# Varying a minibinder against a bulb-type lectin domain protein

The target was a bulb-type lectin domain-containing protein from Subtercola.

Target sequence: MNKYQKLAALFLVTASIVGGGLLPQAANAEASDVLVGWGNGDYVEYLPGYERVGSNGAKFAFQTDGNVVLYSSAGRPVWQSRTYGRGASKLSLQLDGNIVVYRADNTPLWSAGVSKHFSGYWSLRLSGTGASPRMTETNESSGSTTHWRIP

Starting binder sequence: MKRVVKRLLREAYERFVLSGGDDDDVEFILVLVKPDIDSFLEGYSEEEVRLIKEVRRVAEEVKAGKASPEELAKALEELLKELA

Folding the sequences together gives this model.
Amino acid sequence: MNKYQKLAALFLVTASIVGGGLLPQAANAEASDVLVGWGNGDYVEYLPGYERVGSNGAKFAFQTDGNVVLYSSAGRPVWQSRTYGRGASKLSLQLDGNIVVYRADNTPLWSAGVSKHFSGYWSLRLSGTGASPRMTETNESSGSTTHWRIP
Amino acid sequence: MKRVVKRLLREAYERFVLSGGDDDDVEFILVLVKPDIDSFLEGYSEEEVRLIKEVRRVAEEVKAGKASPEELAKALEELLKELA
Repeated sequence: MNKYQKLAALFLVTASIVGGGLLPQAANAEASDVLVGWGNGDYVEYLPGYERVGSNGAKFAFQTDGNVVLYSSAGRPVWQSRTYGRGASKLSLQLDGNIVVYRADNTPLWSAGVSKHFSGYWSLRLSGTGASPRMTETNESSGSTTHWRIP
Repeated sequence: MKRVVKRLLREAYERFVLSGGDDDDVEFILVLVKPDIDSFLEGYSEEEVRLIKEVRRVAEEVKAGKASPEELAKALEELLKELA
């Protein structure tokens, strides 16, 4: 049972260097971020409006229109779930490793299709450059094995 | 198991600092230090267990608005030093 549903509460209090050159460099740098971690009995569920921006400037978003999108740092969609306009209300990162978009009545609209039941820790990791971002779901307890990837 | 948790705690700490205490990063920290079960804790020294419990306590206080992200960062730094 997930004790937490989250809307993005973004602190821009970052240790990020406030020097003027970092934004362009962040757009060109290879990322290596754990955007979200879960598991070991705790799953995660997000409401529409949730988003995370990686160190390369790419953005992963569960939008208010119900779509789930990975954006390049320039704002170009590089992947999407295509769940817009279908009543999507929850993005669930499940203990079985599956990632599912649900309607409020728990009708699944999209899933990553991870069908294995692994225990331990899961992560969504962002990699690549801001222009060409990649995201993977990794089981961290089994040697950081990849179970789902986008684009 | 302890090696995986140590590695993930370092990554969680780095993201937590970068985000300035984002709720998602506090949750990931809790995932890593939450278990109270004896089998999870068997590989840790007494001092490591004390610090794990302190991180857990402070993380819960941060979620409740009763502690600052800086307090959690300090608790994590102490745990990471001991785990090194």

All structures here were computed, and every effect on binding reflects a prediction model's judgement of the interface rather than a measurement.

## D25Q

Binder Asp25, in helix 2, formed a salt bridge with target Arg52. Changing it to glutamine left predicted binding about the same, and the starting design stayed. The binder shifted, and Gln25 hydrogen-bonded to the backbone of target Val34, so one polar contact may have compensated for another.

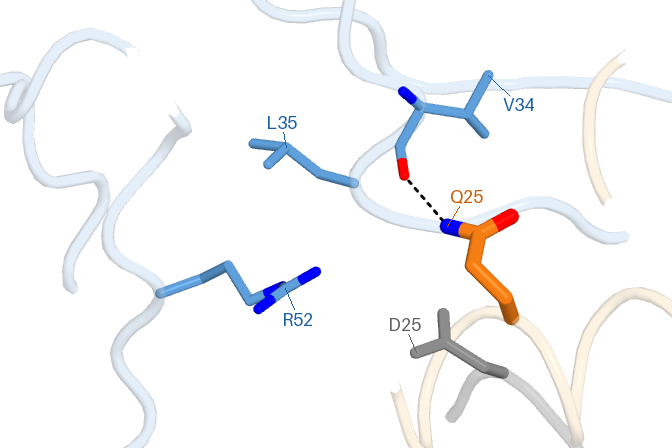
D25Q beside target Val34, Leu35 and Arg52, with the old side chain gray, the new one orange and target residues blue. Here and below, any dashes link polar atoms that lie close in one sampled model; the discussion ignores those that don't recur across predictions.

## V4E and F40Y

In the binder, Val4 of helix 1 rested against target Glu140, while loop residue Phe40 grazed target Tyr121. Changing them to glutamate and tyrosine was predicted to impair binding, and the pair was dropped. The model could not place this variant reliably. Repulsion between the new glutamate and target Glu140 is plausible, though neither change was tested alone.

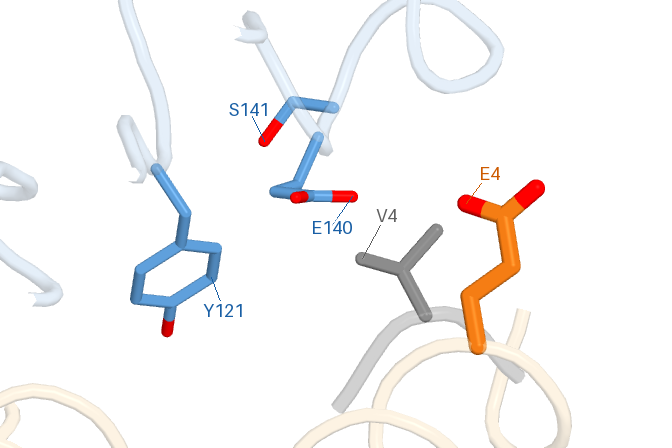
V4E, overlaid on the earlier pose, with target Tyr121, Glu140 and Ser141.

## D23R

This change reversed the charge of binder Asp23, a helix 2 residue with no consistent target contact. The modelled interface improved greatly, making this the best design so far. Arg23 found no lasting partner either. The binder moved, and its Arg7 lost a hydrogen bond to the backbone of target Glu140. These contacts do not explain the gain.

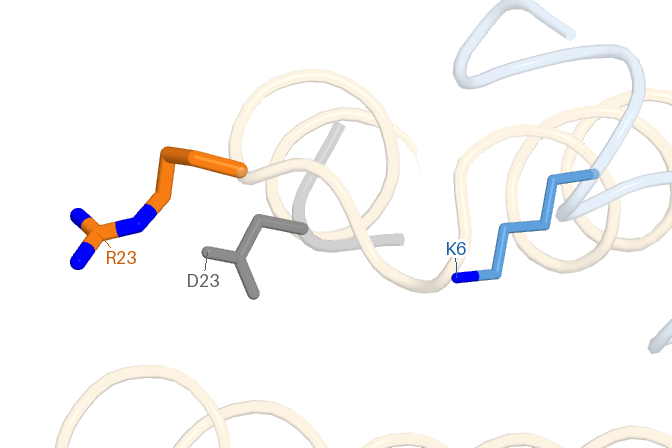
D23R shown with target Lys6.

## L32I

Binder Leu32, in helix 2, lay against target Tyr121. Its isomer isoleucine was predicted to destabilize the complex, so leucine stayed. Side-chain packing gave way to a hydrogen bond from the Ile32 backbone to that tyrosine. As the binder shifted, its Arg15 lost a salt bridge to target Asp33, and its Asp24 a hydrogen bond to target Tyr46. Branching closer to the backbone may fit the ring less well.

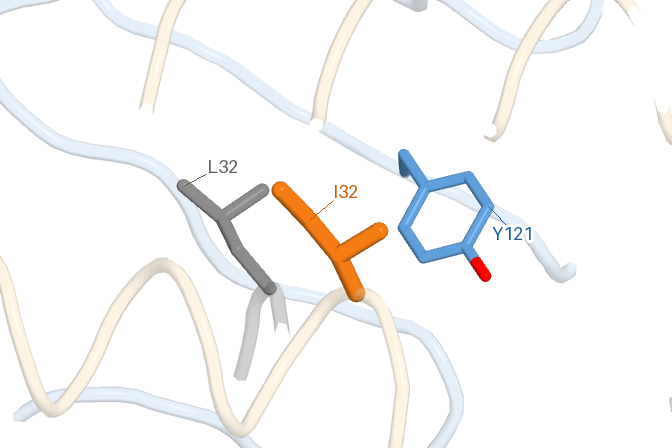
L32I next to target Tyr121.

## V5A and L8Y

On binder helix 1, Val5 touched target Tyr121, and Leu8 touched both that ring and target Glu140. Shrinking the first to alanine and enlarging the second to tyrosine brought a large predicted loss, and neither was kept. No dependable binding arrangement emerged. Alanine may have left a gap, tyrosine may have crowded the patch, or both.

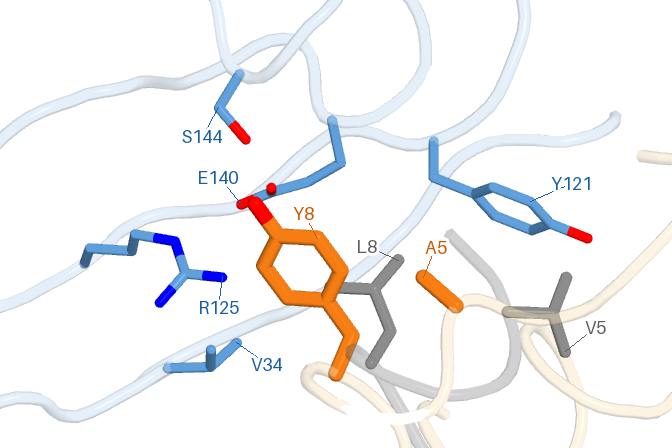
L8Y and V5A, overlaid on the earlier pose, with target Val34, Tyr121, Arg125 and Glu140.

## V17I and V31F

Binder Val17, in helix 1, brushed target Leu7, while Val31 in helix 2 nestled against target Trp38 and Tyr121. With isoleucine and phenylalanine in their places, the modelled interface deteriorated sharply, and the variant was discarded. Its position on the target was uncertain. A phenyl ring may be too bulky for the spot valine filled, although V17I could have contributed.

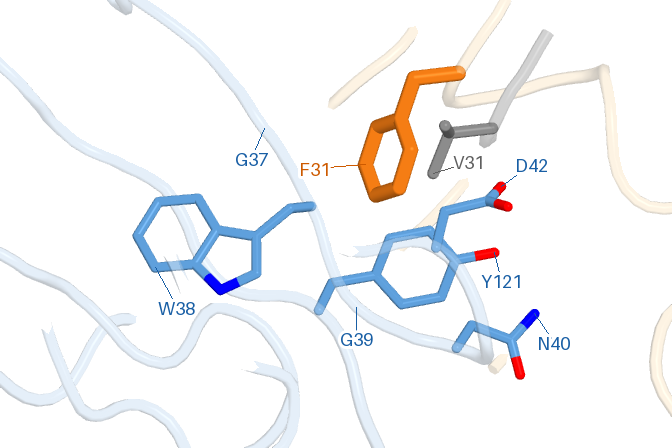
V31F among target Gly37, Trp38, Asp42 and Tyr121.

## R15Q and L18R

Binder Arg15, in helix 1, formed a salt bridge with target Asp33 and a hydrogen bond to the backbone of target Val53, but sat near the target's positive Arg52. One turn along, Leu18 skimmed target Tyr4, Leu7 and Ala8. Glutamine at 15 and arginine at 18 were together predicted to improve binding, and this became the best design so far.

In the adjusted pose, Gln15 lay against target Val34 and hydrogen-bonded to its backbone, while Arg18 lightly touched target Ser32 and Asp33. Binder Arg7 regained its bond to the backbone of target Glu140, though binder Asp24 lost its bond to target Tyr46. Relief of repulsion near Arg52 probably helped, but this pair alone cannot apportion the credit.

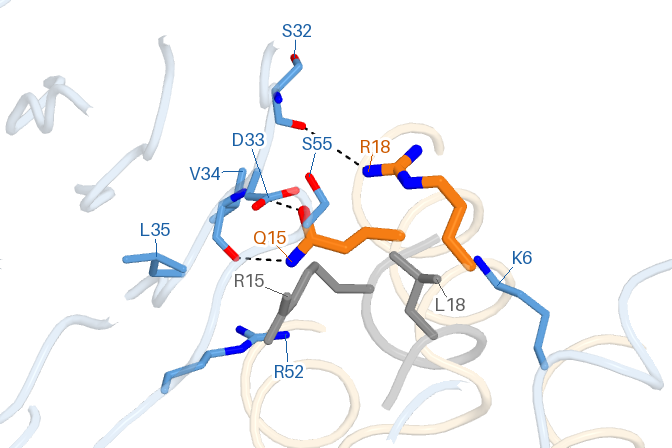
R15Q and L18R with target Ser32, Asp33, Val34 and Arg52.

## Q15I and R18E

Binder Gln15, bonded to the backbone of target Val34, became isoleucine, and binder Arg18, at the edge of target Ser32 and Asp33, became glutamate. The pair was predicted to destabilize the complex severely and was set aside. The model found no convincing placement. Isoleucine cannot make glutamine's side-chain hydrogen bond, and glutamate could repel Asp33, so either might have been responsible.

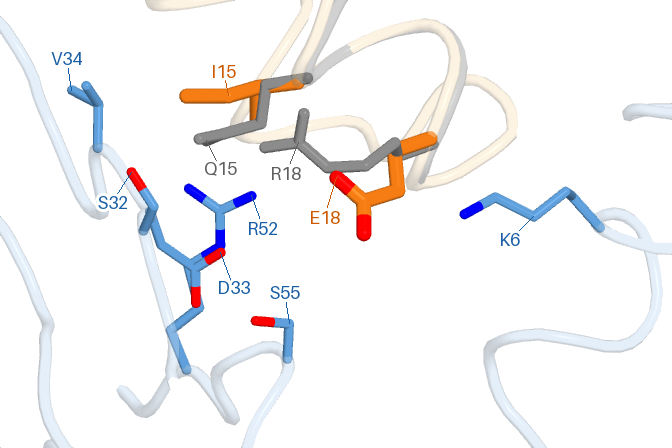
Q15I and R18E, overlaid on the earlier pose, with target Ser32, Asp33, Val34 and Arg52.

## Q15R and D24V

Here arginine replaced binder Gln15, the partner of target Val34. Valine replaced Asp24 in binder helix 2, which hydrogen-bonded to target Tyr50 and formed a salt bridge with target Arg52. The predicted loss was large, and both changes were rejected. Without a trustworthy pose the cause is uncertain, but adding a positive charge while removing a negative one near Arg52 was probably unfavorable.

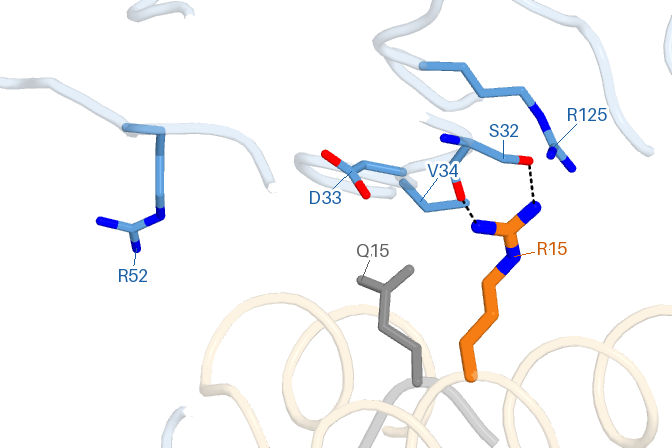
Q15R with target Asp33, Val34, Arg52 and Arg125.

## F28T and F40I

Binder Phe28, in helix 2, covered target Val34 and Gly37, and the binder's loop residue Phe40 just reached target Asn40 and Tyr121. Changing them to threonine and isoleucine was predicted to impair binding, so both phenylalanines stayed.

Thr28 touched target Val34 and Leu35 and hydrogen-bonded to the Leu35 backbone and target Arg52, while Ile40 had no regular partner. The binder resettled and gained packing elsewhere, but its Asp24 left target Tyr50 and its Val31 left target Trp38. The new contacts apparently did not make up for those lost.

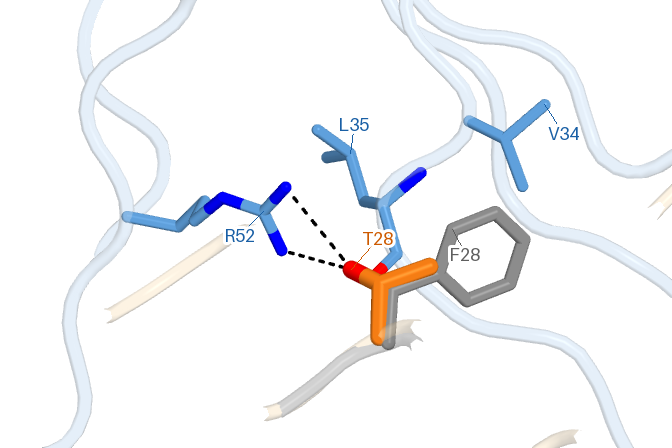
F28T, with the old binder overlaid on the new pose, beside target Val34, Leu35 and Arg52.

## V17M and E60K

Neither Val17 in binder helix 1 nor Glu60 in helix 3 had a persistent target contact at this stage. With methionine and lysine there, the modelled interface improved, giving a new best design so far.

Met17 reached target Phe11, while Lys60 made no stable contact. In the shifted pose, binder Arg18 formed a salt bridge with target Asp33, and binder Asp22 settled against target Arg52. Binder Asp24 lost its bridge to that arginine, and binder Glu11 approached the like-charged target Glu140. A long, flexible, nonpolar side chain meeting an aromatic ring is a plausible source of the gain, but E60K may share it.

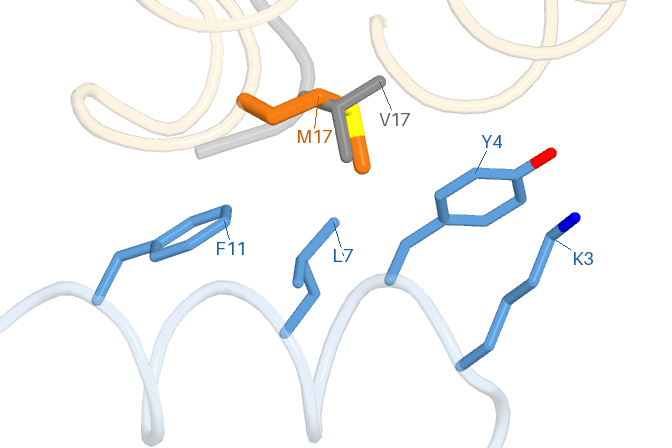
V17M with target Lys3, Tyr4, Leu7 and Phe11.

## Q15R and F28L

Binder Gln15 now contacted target Asp33 as well as Val34, and binder Phe28 still lay over target Val34 and Gly37. Substituting arginine and leucine was predicted to impair binding greatly, and neither was carried forward. The binder could not be positioned with confidence. Renewed repulsion from target Arg52 and the loss of a broad ring could both have mattered.

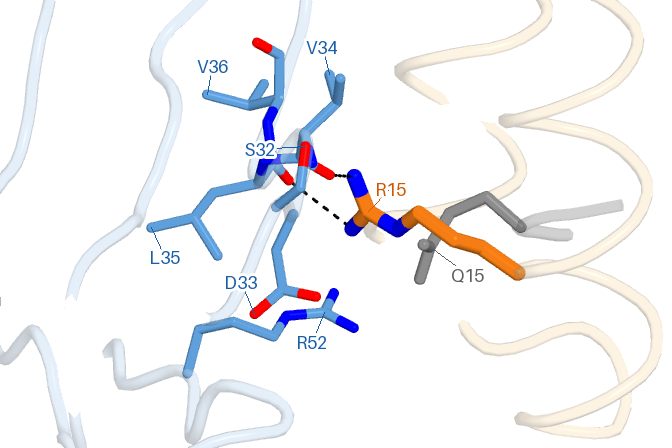
Q15R alongside target Ser32 through Val36 and Arg52.

## S19R and E77D

Ser19 in binder helix 1 made glancing contact with target Arg52, while Glu77 in helix 4 had no consistent target partner. Changing them to arginine and aspartate gave a predicted loss, and the variant was dropped.

Arg19 formed a salt bridge with target Asp33 but sat close to Arg52, and Asp77 remained unengaged. Binder Arg18 lost its own bridge to Asp33, suggesting that the new arginine merely took over an existing partner while adding repulsion.

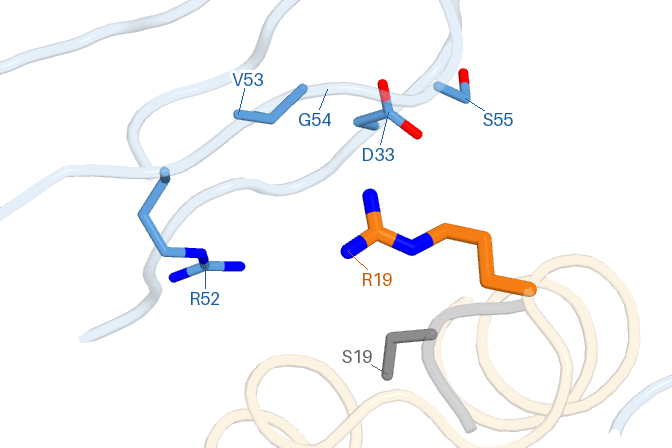
S19R near target Asp33 and Arg52 through Ser55.

## F28I

Binder Phe28, lying across target Val34 and Gly37, was changed alone to isoleucine. The modelled interface deteriorated markedly, and phenylalanine was retained. Ile28 still touched Val34 but no longer Gly37, and binder Arg18 lost a hydrogen bond to the backbone of target Ser32. Glycine leaves the backbone exposed, and a flat ring probably covers such a surface better than a short, branched side chain.

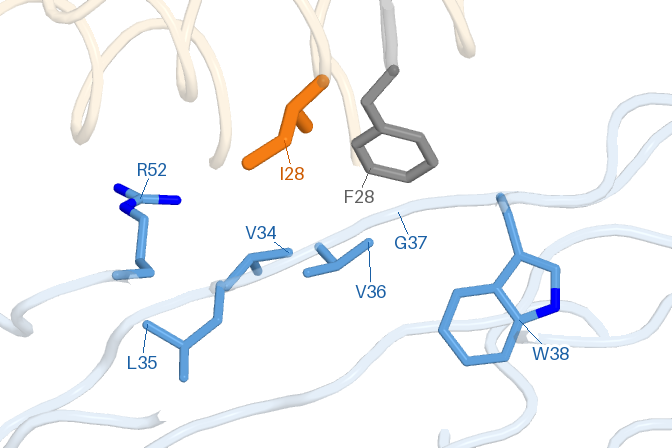
F28I facing target Val34 through Trp38 and Arg52.

## V31H

Histidine replaced binder Val31, which sat against target Trp38 and Tyr121. This was predicted to destabilize the complex strongly, so valine stayed. His31 hydrogen-bonded to target Asp42 but gave up the aromatic packing, and binder Val5 also lost contact with Tyr121. Together with the earlier phenylalanine variant, this suggests that the site prefers a compact, nonpolar residue.

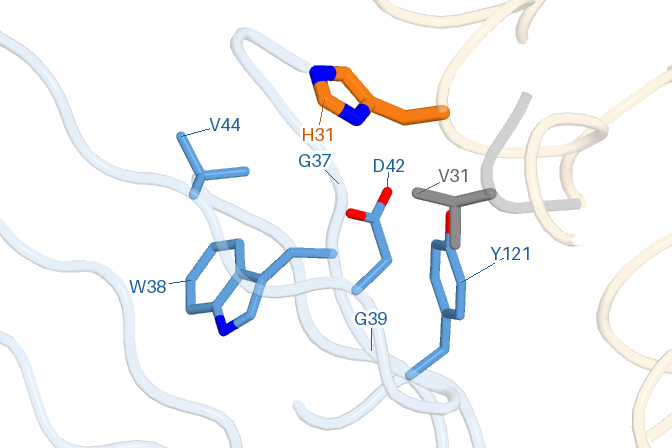
V31H among target Gly37, Trp38, Asp42 and Tyr121.

## L8F

Binder Leu8, touching target Tyr121 and Glu140 from helix 1, became phenylalanine. A large predicted loss followed, and the change was rejected. Phe8 kept both partners and added target Ser123, yet binder Arg18 lost its bridge to target Asp33, and binder Asp22 its packing against target Arg52. The extra bulk may have disturbed the fit farther along, which would also agree with the earlier tyrosine variant.

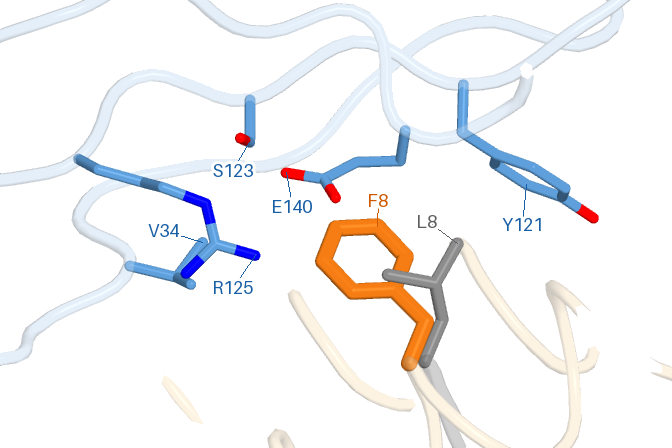
L8F with target Val34, Tyr121, Ser123, Arg125 and Glu140.

## V4I

Near the start of helix 1, binder Val4 now leaned on target Ser141. Lengthening it to isoleucine left the modelled interface about as good as before, and valine was kept. Although the binder shifted, Ile4 met the same serine, so the extra carbon seems to have found nothing useful to do.

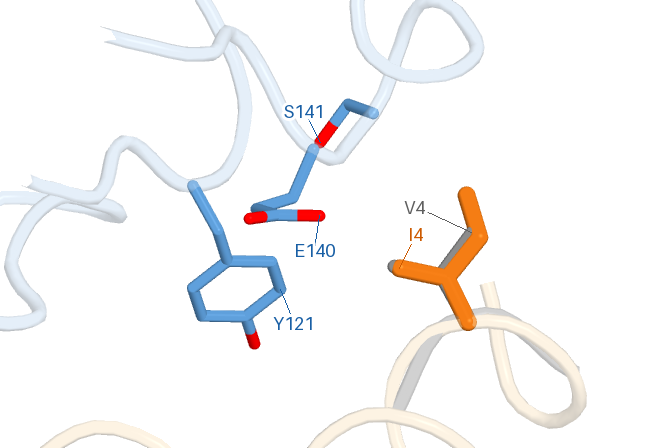
V4I, with the old binder overlaid on the new pose, beside target Tyr121, Glu140 and Ser141.

## Q15E and R18V

Binder Gln15 contacted target Asp33 and Val34, while binder Arg18 bonded to the backbone of target Ser32 and paired with Asp33. Glutamate at 15 and valine at 18 were predicted to impair binding severely, and neither was adopted.

Glu15 preserved the hydrogen bond to the Val34 backbone but put a negative charge beside Asp33. Val18 only grazed target Tyr4 in the altered pose. Between them, the changes probably turned attraction to Asp33 into repulsion.

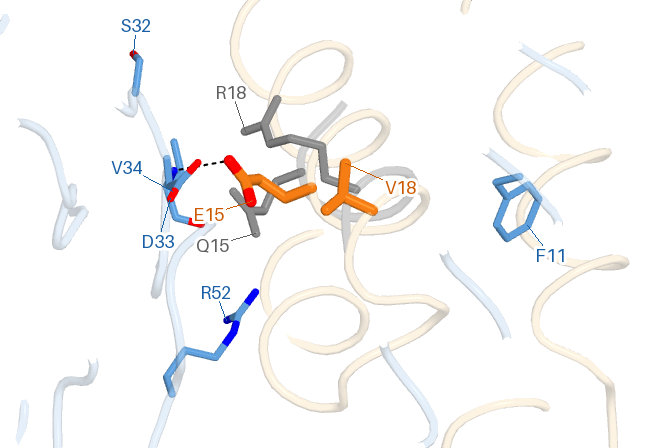
Q15E and R18V with target Phe11, Ser32, Asp33, Val34 and Arg52.

## Q15R

Binder Gln15, against target Asp33 and Val34, was returned to arginine with no accompanying change. The modelled interface deteriorated greatly, so glutamine stayed. Arg15 still hydrogen-bonded to the Val34 backbone but lay near target Arg52. The binder moved, its Arg18 losing the bond to target Ser32 and its Asp22 the packing against Arg52. This variant isolated the preference for glutamine over arginine, most likely because a neutral side chain avoids repulsion here.

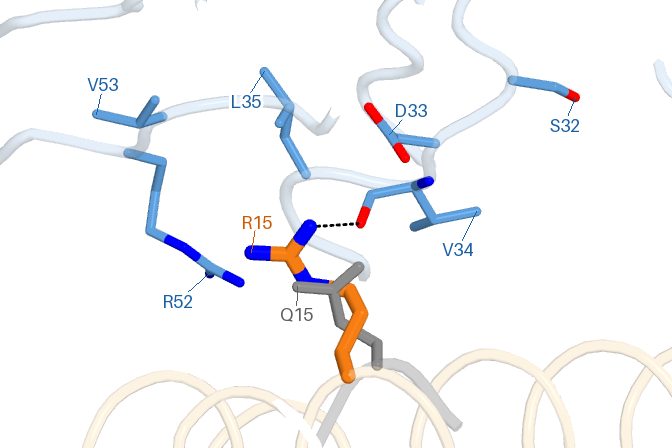
Q15R beside target Ser32, Asp33, Val34, Arg52 and Val53.

## What this target wants from a binder

The best design overall carried R15Q, V17M, L18R, D23R and E60K. It was predicted to bind far better than the start, with a confidently modelled interface.

Final binder sequence: MKRVVKRLLREAYEQFMRSGGDRDDVEFILVLVKPDIDSFLEGYSEEEVRLIKEVRRVAKEVKAGKASPEELAKALEELLKELA

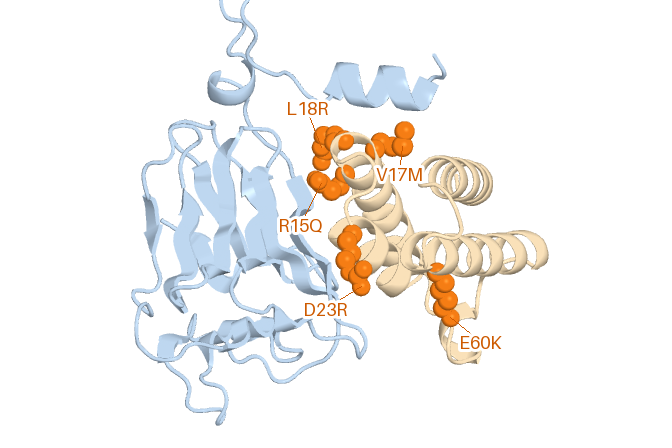
The whole final complex, with the target pale blue, the binder pale orange and side chains that differ from the start as orange spheres.

The predictions favor closely fitted nonpolar side chains on the binder's first two helices. Binder Val5, Leu8, Val31 and Leu32 gathered around target Tyr121, with Val31 also meeting target Trp38, and binder Phe28 covered target Val34 and Gly37. Shape mattered: leucine was preferred at 8 and 32, compact valine at 31 and an aromatic ring at 28. Position 4 accepted valine or isoleucine, and methionine at 17 may usefully extend the contact to target Phe11.

Around the oppositely charged target Asp33 and Arg52, they favor a neutral hydrogen-bonding residue at binder position 15, arginine at 18 to pair with Asp33, and aspartates at 22 and 24 facing target Arg52 and Tyr50. Position 25 tolerated aspartate or glutamine. Arginine at 23 was strongly favored for reasons the contacts did not reveal. Binder Arg7, Glu11 and Lys34 formed salt bridges with target Glu140, Arg125 and Asp42, respectively, but were never varied.

The predictions argue against rings at binder positions 8 or 31, smaller residues at 28, isoleucine at 32 and arginine at 15. Paired changes also cast doubt on arginine at 19 and glutamate at 4, 15 or 18.